Biochemist: This site on a hotdog fold thioesterase from Erythrobacteraceae sets charged loop residues beside hydrophobic strands. How does an antibody Fv cover the greasy surface without leaving buried charges unpaired?

Target: MGAEFVSFDKDTNTVTINFTAPEVFITPRGSVQGGLVAGFLDETMGWAHTYSTNGEYSPLMLDVNFSLLRPVRQGPLVAKGTVIKAGKRIVFLSAELMEPDGTILARGTSTCIPTPNPGIDLSVPR

Starting Fv: VH: QVKLQQSGAEFVKAGASVKLSCKTSGYPLKYPWNHWVKQSPGQGLEWIGEIFPPLGITNYNQKFKGKATLTVDKSSSTAYMHLNSLTSEDSAVYYCTSDYFYIESWGQGTTVTVSS VL: DIELTQSPLSLPVSLGDQASISCTSSQSLLNHYGDNVLHWYLQKPGQSPKLLIYTASNRASGVPDRFSGSGSGTDFTLKISRVEAADLGIYFCSQDLNMLETFGGGTKLEIK

Here is the predicted structure of the unmutated complex.
Amino acid sequence: MGAEFVSFDKDTNTVTINFTAPEVFITPRGSVQGGLVAGFLDETMGWAHTYSTNGEYSPLMLDVNFSLLRPVRQGPLVAKGTVIKAGKRIVFLSAELMEPDGTILARGTSTCIPTPNPGIDLSVPR
Amino acid sequence: QVKLQQSGAEFVKAGASVKLSCKTSGYPLKYPWNHWVKQSPGQGLEWIGEIFPPLGITNYNQKFKGKATLTVDKSSSTAYMHLNSLTSEDSAVYYCTSDYFYIESWGQGTTVTVSS
Amino acid sequence: DIELTQSPLSLPVSLGDQASISCTSSQSLLNHYGDNVLHWYLQKPGQSPKLLIYTASNRASGVPDRFSGSGSGTDFTLKISRVEAADLGIYFCSQDLNMLETFGGGTKLEIK
């Protein structure tokens, strides 16, 4: 997905990831397909959970919900994913996709189950 | 609020089996975990295990593996616990529960009395 | 296996007294998300247990302000600032850090 890890804030359990929307993702109308936007949000939410557990767990997504607020164009994107509430059985996640200037383009939420994930190297984002 | 209605008291002979039920109603959670907890007379609480109805995932206290089997019927919103090979040590009150993050909602309990 | 040790086992009080109940864990209950996953329940006579405090210090809905929880890591305390008759019963702590959930042995709060 062309993701570049920027940071993880342990106090808010929030990950920041850069994406670049490639030309191949653009529909004939000049914007990224909604399913691919959902993919950016889903990946970001997954990394938020994984970083919040120091790589020991990854989410098994039960649902992913998203809203497109503005068209997503080719070029640089910033995503922020947050662990809203988590326990051993259920995790609630959210994410926002934005332009580098902070303009929000899309939002997502998901519910997941934590799954053991030994061996993930957090120094190399997926 | 979530309501958990458990099946009635069971009076059974040693060696028999029982199947306890727990029906969820009211305002059920979308992704609930159901737990079962044993309370022996004059004793504390013991966690038996849990089930995640959407996927059928179960986790058991090792002490109860082979003794208890957890199942669900999603169409009736009913969780079940099957206890086999009963002994007097299985005489207890059994609670079902429902939660997301920590045990929160409890059924009224089902008393199982095992006679020799 | 995580063992929870409660003390005292029995706590006789007069109405209006302050009460304090201890729960000690055999290992830290701090999870990956920064929460101490220690919970408190009250079981009144003839009733199911009811949640009082979740995640060490948060009061469940409808629980009066006179109940407070504190502690972290391995040592946790439930305090009742002014005991009322409705508070009598057996108090249990519990933990759900890993797969095996466990409960403390209970503390009976009763009238002197």

Structural biologist: We can explore that by mutation, comparing each step with the parent, the best design so far. Every structure and binding outcome here is computed, not measured. Numbering runs sequentially along each chain, not by an antibody convention.

Biochemist: Heavy-chain K30 forms a salt bridge with target D63. Light-chain H32 hydrogen-bonds to target E56 and the K10 backbone, and rests against T53 and Y57. Would you expect heavy-chain K30G with light-chain H32Y to destabilise the complex?

Structural biologist: Yes, it is likely destabilised, so the parent stays. No reliable pose emerges. Glycine gives up the charge pair and tyrosine may not reproduce histidine's hydrogen bonds, but either could be responsible.

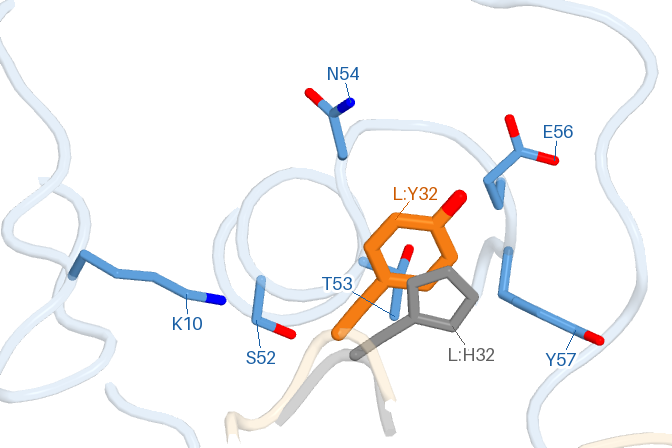
Light-chain H32Y near target K10, T53, E56 and Y57, with the old side chain gray, the new one orange and target residues blue. Dashes in these pictures mark polar contacts in a single prediction; the text goes by what most predictions agree on, which may be fewer bonds.

Biochemist: Heavy-chain F52, in CDR-H2, lies against target L62 and I113. If you tried F52Y, what would you anticipate?

Structural biologist: A predicted decline, with the binding mode left uncertain. The added hydroxyl may be costly to bury against aliphatic side chains that cannot hydrogen-bond to it.

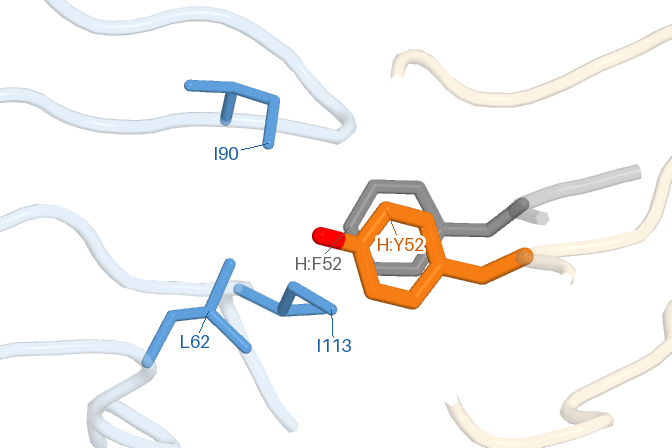
Heavy-chain F52Y with target L62, I90 and I113.

Biochemist: Heavy-chain Y31, in CDR-H1, contacts target L62, D63 and T111, hydrogen-bonding to D63. If we introduce Y31Q, should the binder improve?

Structural biologist: No, expect a large decline, and no dependable placement. Glutamine can still donate a hydrogen bond, so the broad aromatic face is probably what it fails to replace.

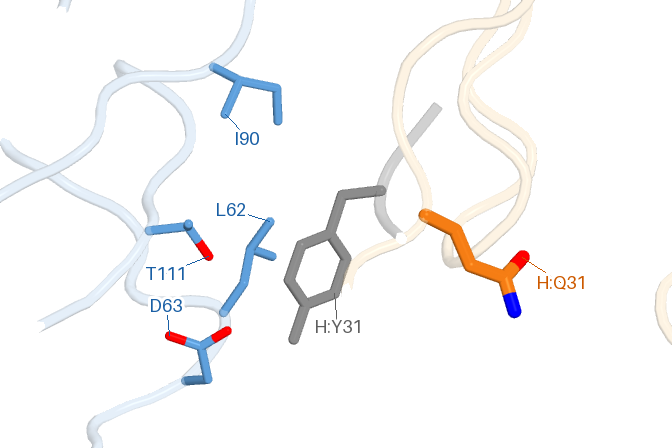
Heavy-chain Y31Q with target L62, D63, I90 and T111.

Biochemist: Heavy-chain W33 covers target R89 and I90 and hydrogen-bonds to the R89 backbone, while light-chain L97 grazes target K88. Would heavy-chain W33D with light-chain L97D destabilise the complex?

Structural biologist: Yes, the prediction is far worse, with no settled pose. Acids might seem suited to a basic loop, but aspartate has neither tryptophan's surface nor its side-chain donor. The two mutations cannot be separated here.

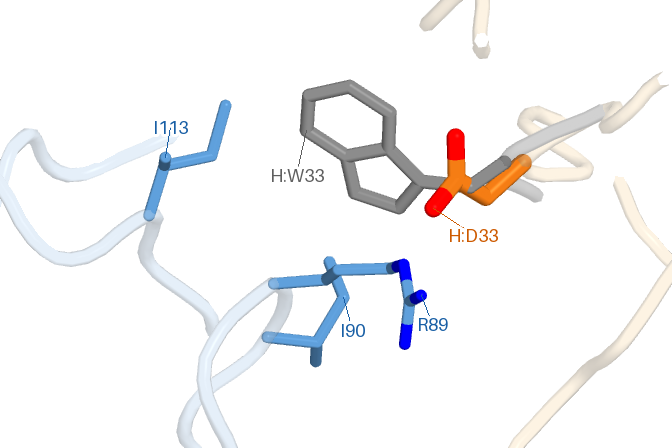
Heavy-chain W33D, laid onto the parent's pose, with target R89, I90 and I113.

Biochemist: Light-chain N98, in CDR-L3, makes a backbone hydrogen bond to target K88. What do you anticipate from N98W?

Structural biologist: Essentially no predicted change, so the parent stays. Tryptophan keeps the same bond, which presumably asks little of the side chain.

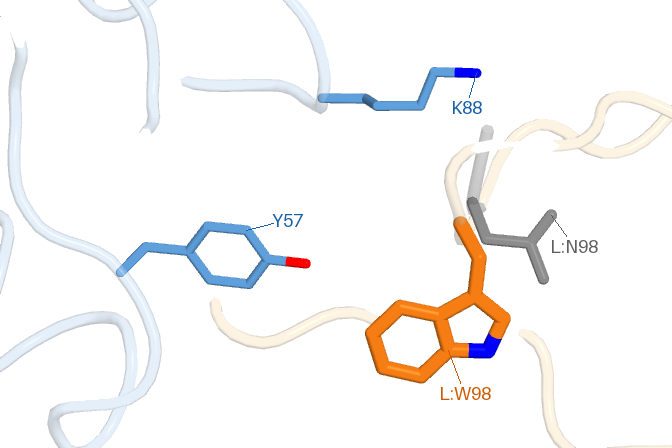
Light-chain N98W with target Y57 and K88.

Biochemist: Heavy-chain Y100 leans on target F92, and light-chain E101 forms salt bridges with target K88 and R89. Should heavy-chain Y100T with light-chain E101D improve the binder?

Structural biologist: Yes, improvement is expected, and this becomes the parent. Heavy-chain T100 now touches target I90, and light-chain D101 keeps the salt bridges. Heavy-chain Y31 gains contact with target I90 and F92 and a hydrogen bond to T111, but packs less on D63. Heavy-chain K30 loses its salt bridge, and heavy-chain W33 leaves target I90. The shorter acid may fit the basic loop better, though neither mutation is isolated.

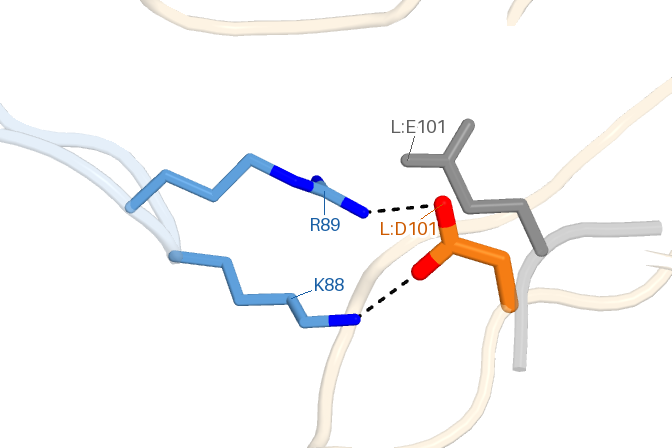
Light-chain E101D with target K88 and R89.

Biochemist: Heavy-chain K30 now only brushes target D63. Heavy-chain W33 still bonds to the target's R89 backbone and lies against R89 and I113. Would K30H with W33D destabilise the complex?

Structural biologist: Yes, it is likely much less stable, and cannot be placed reliably. Both pairs containing W33D fare badly, which points toward the tryptophan without proving it.

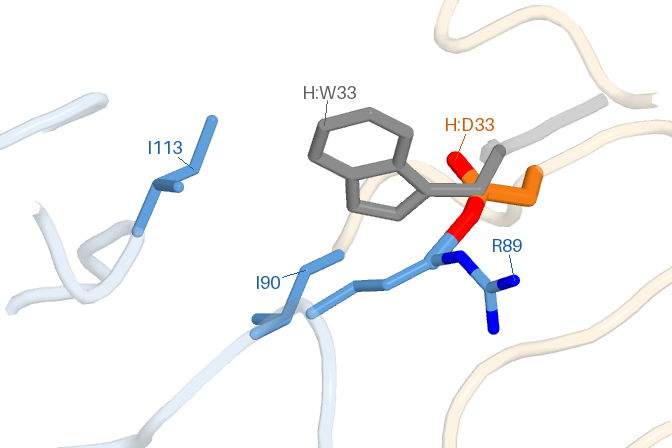
Heavy-chain W33D with target R89, I90 and I113.

Biochemist: Light-chain M99 touches target P116 and makes a backbone hydrogen bond to K88. What would M99Y do to binding?

Structural biologist: A steep decline is predicted, with no trustworthy pose. Tyrosine's hydroxyl may add length and polarity that this spot cannot accommodate.

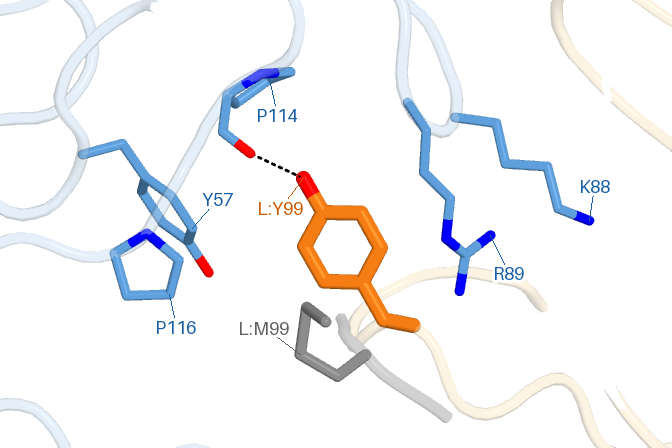
Light-chain M99Y with target Y57, K88, R89, P114 and P116.

Biochemist: Heavy-chain F52 still meets target L62 and I113, and light-chain D96 forms a salt bridge with target R89. Should heavy-chain F52Y with light-chain D96I help?

Structural biologist: No, expect a large decline and an unresolved binding mode. F52Y is already unfavorable alone in the starting design, and removing a charge partner of the arginine plausibly adds to the cost.

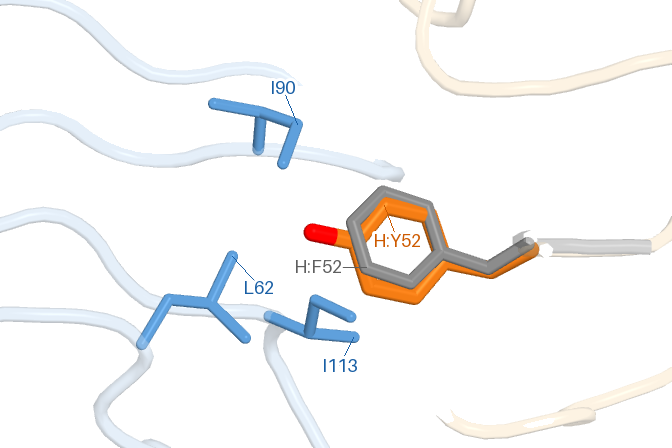
Heavy-chain F52Y, laid onto the parent's pose, with target L62, I90 and I113.

Biochemist: Heavy-chain I57 skims target L60 and I113. Light-chain Y33 hydrogen-bonds to target H49 and nestles against S52, T53, V83 and A86. Would heavy-chain I57V with light-chain Y33T destabilise the complex?

Structural biologist: Yes, severely, according to the prediction, which finds no convincing pose. I suspect Y33T more, since threonine is probably too short to span the target's helix and strand, while I57V trims a marginal contact.

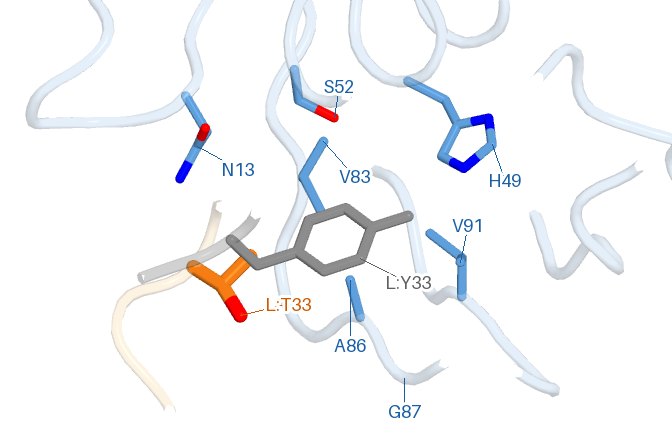
Light-chain Y33T with target H49, S52, V83 and A86 among its neighbors.

Biochemist: Light-chain N98 still has its backbone bond to target K88. What do you anticipate from N98E?

Structural biologist: Essentially no change in predicted binding, so it is not kept. The backbone bond persists, with no new salt bridge to that lysine. Elsewhere, heavy-chain K30 pairs with target D63 again, while heavy-chain Y31 loses its F92 contact and T111 hydrogen bond. As with tryptophan, the side chain seems to matter little.

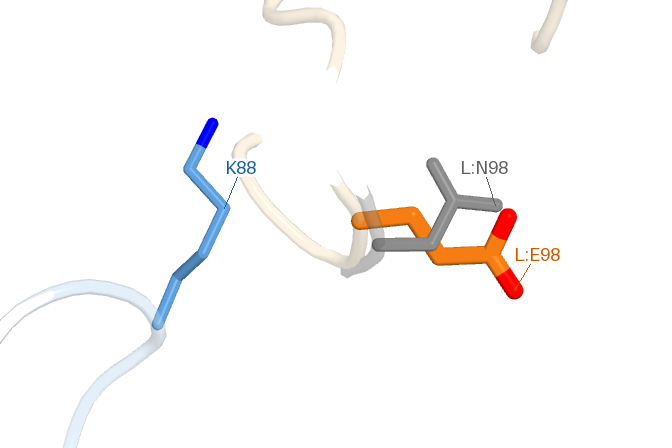
Light-chain N98E with target K88.

Biochemist: Heavy-chain G56, in CDR-H2, and D99, in CDR-H3, make no lasting target contact. If we introduce G56V and D99V, should the binder improve?

Structural biologist: Yes, improvement is expected, and both pass into the new parent. Heavy-chain V99 packs against target K88, while V56 makes no consistent contact. Heavy-chain K30 and Y31 re-engage target D63, and heavy-chain W33 regains I90, though Y31 gives up I90, F92 and the T111 hydrogen bond. Lysine has a hydrocarbon stem that valine may cover well, but V56 could also contribute by shaping its loop.

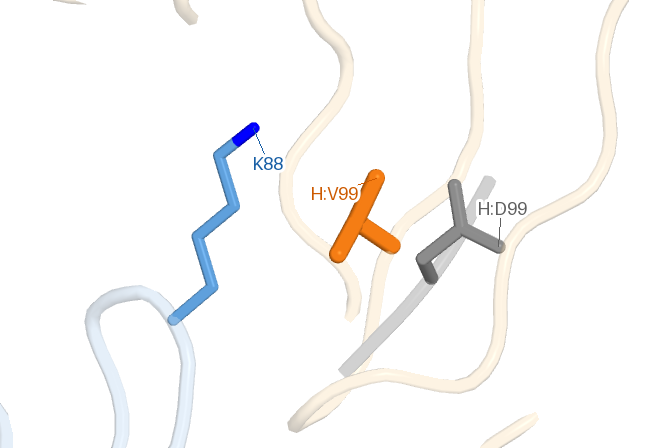
Heavy-chain D99V with target K88.

Biochemist: Heavy-chain T100 now has no persistent contact with the target. Would T100Y, restoring the original residue, destabilise the complex?

Structural biologist: No, the complex is likely stabilised, and this becomes the parent. The tyrosine makes no persistent contact either, although heavy-chain W33 picks up its hydrogen bond to the target's R89 backbone. The contacts leave the gain largely unexplained; perhaps the ring supports CDR-H3. This hints that light-chain E101D drove the earlier paired gain, though the background has changed.

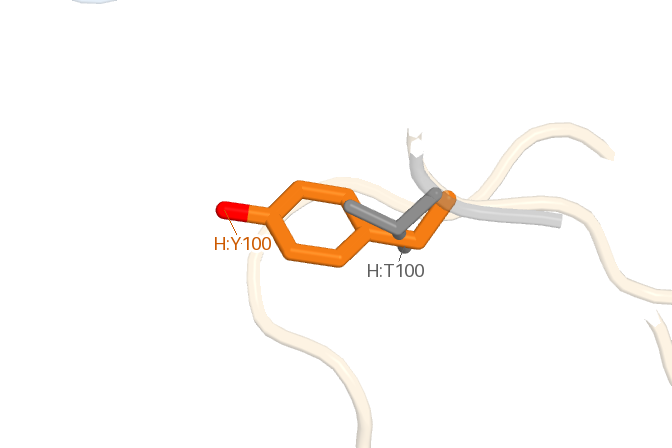
Heavy-chain T100Y, with no target residue close enough to draw.

Biochemist: Heavy-chain P28, in CDR-H1, has no stable target contact. If you tried P28T, what would you anticipate?

Structural biologist: Essentially the same predicted binding, and the parent stays. Threonine doesn't engage the target either, and the loop apparently manages without proline's rigidity.

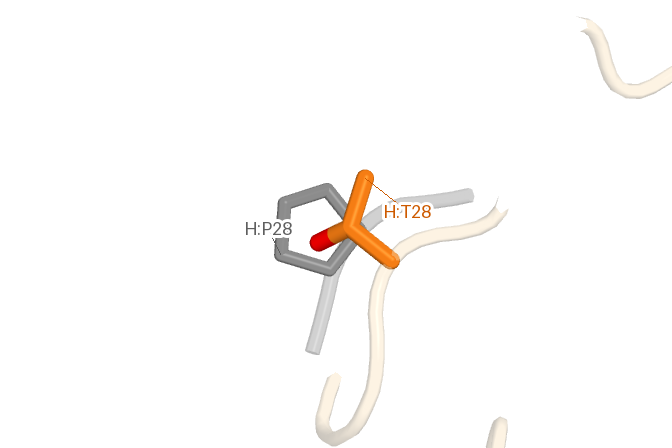
Heavy-chain P28T, with no target residue near enough to show.

Biochemist: Light-chain D96 now rests against target K88, and heavy-chain F52 remains on target L62 and I113. Should heavy-chain F52Y with light-chain D96S improve things?

Structural biologist: No, expect a large decline, again without a credible pose. Serine is small and polar, yet this pair fares poorly like the one with isoleucine. Negative charge near the basic loop may matter even without a salt bridge, but F52Y confounds both comparisons.

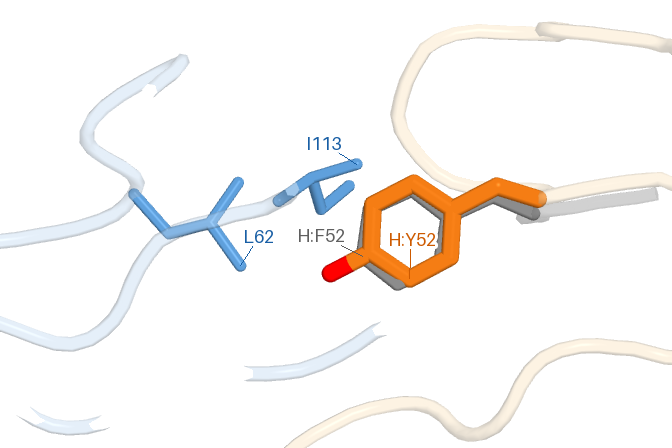
Heavy-chain F52Y, laid onto the parent's pose, with target L62 and I113.

Biochemist: Light-chain D101 forms salt bridges with target K88 and R89. Would D101K destabilise the complex?

Structural biologist: Yes, it is likely strongly destabilised, and no pose is dependable. Glutamate and aspartate both pair with these residues, whereas lysine would presumably repel them.

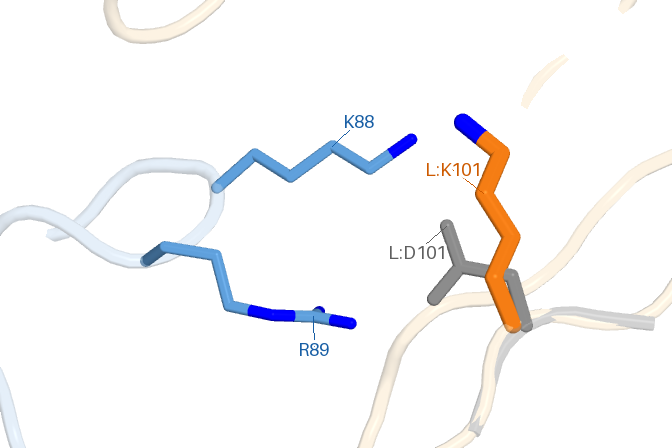
Light-chain D101K, laid onto the parent's pose, with target K88 and R89.

Biochemist: Light-chain D35 just reaches target A86, and light-chain M99 now lies against target Y57, R89, P114 and P116. What do you anticipate from D35N with M99F?

Structural biologist: Essentially no predicted change, so neither is kept. Light-chain N35 remains marginal, and F99 retains the methionine's contacts except P116. Heavy-chain H35 gains contact with target K88. A ring seems tolerable at light-chain 99, which fits the hydroxyl being tyrosine's problem, though the parent and accompanying mutation differ.

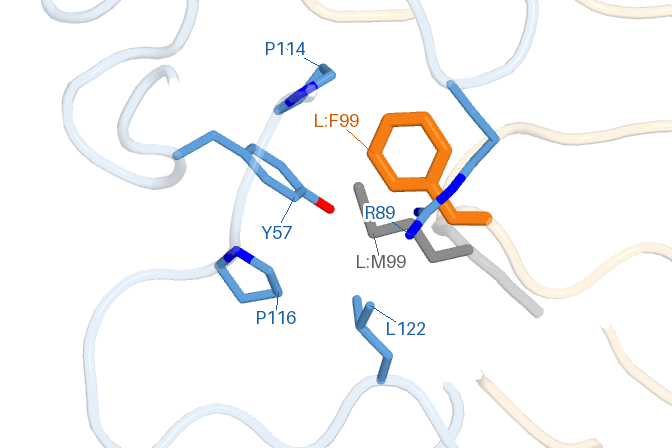
Light-chain M99F with target Y57, R89, P114, P116 and L122.

Biochemist: Which design is best overall?

Structural biologist: The one carrying heavy-chain G56V and D99V and light-chain E101D, with heavy-chain Y100 restored. It is predicted to be far better than the start, with moderate confidence in the interface.

Final Fv: VH: QVKLQQSGAEFVKAGASVKLSCKTSGYPLKYPWNHWVKQSPGQGLEWIGEIFPPLVITNYNQKFKGKATLTVDKSSSTAYMHLNSLTSEDSAVYYCTSVYFYIESWGQGTTVTVSS VL: DIELTQSPLSLPVSLGDQASISCTSSQSLLNHYGDNVLHWYLQKPGQSPKLLIYTASNRASGVPDRFSGSGSGTDFTLKISRVEAADLGIYFCSQDLNMLDTFGGGTKLEIK

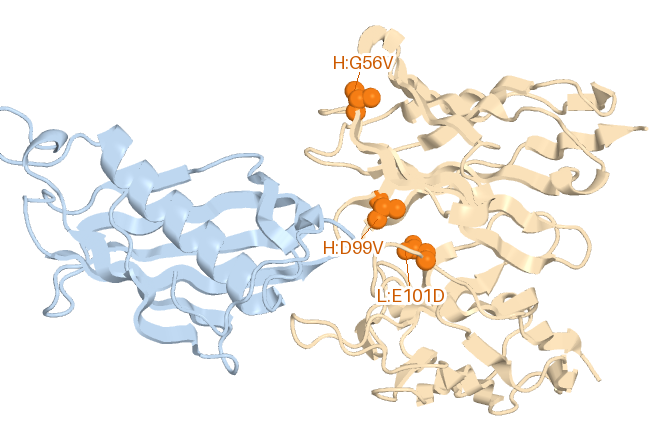
The final complex, with the target pale blue, the binder pale orange and side chains that differ from the start as orange spheres.

Biochemist: So what does this target want from a binder?

Structural biologist: The predictions favor surrounding its K88 and R89 with both acids and nonpolar surface. Light-chain D101 and heavy-chain E50 supply salt bridges, with light-chain D96 nearby. Heavy-chain W33, V99 and Y102 pack against that loop, and heavy-chain F101 covers the flanking strands, although E50, F101 and Y102 are never varied.

On one side, they favor aromatics: heavy-chain Y31 against target L62, D63 and T111, and heavy-chain F52 against L62 and I113, with heavy-chain K30 pairing with D63. On the other, light-chain H32 and Y33 hydrogen-bond to target E56 and H49, respectively. Light-chain 99 suits a hydrophobic side chain near the target's prolines, and heavy-chain 100 prefers tyrosine to threonine despite lacking steady contact. Light-chain 98 and heavy-chain 28 tolerate the substitutions tried.

The predictions argue against positive charge at light-chain 101, tyrosine at heavy-chain 52 or light-chain 99, and glutamine at heavy-chain 31. On evidence from paired mutations only, they also discourage shrinking heavy-chain W33 or light-chain Y33, or removing the acid at light-chain 96.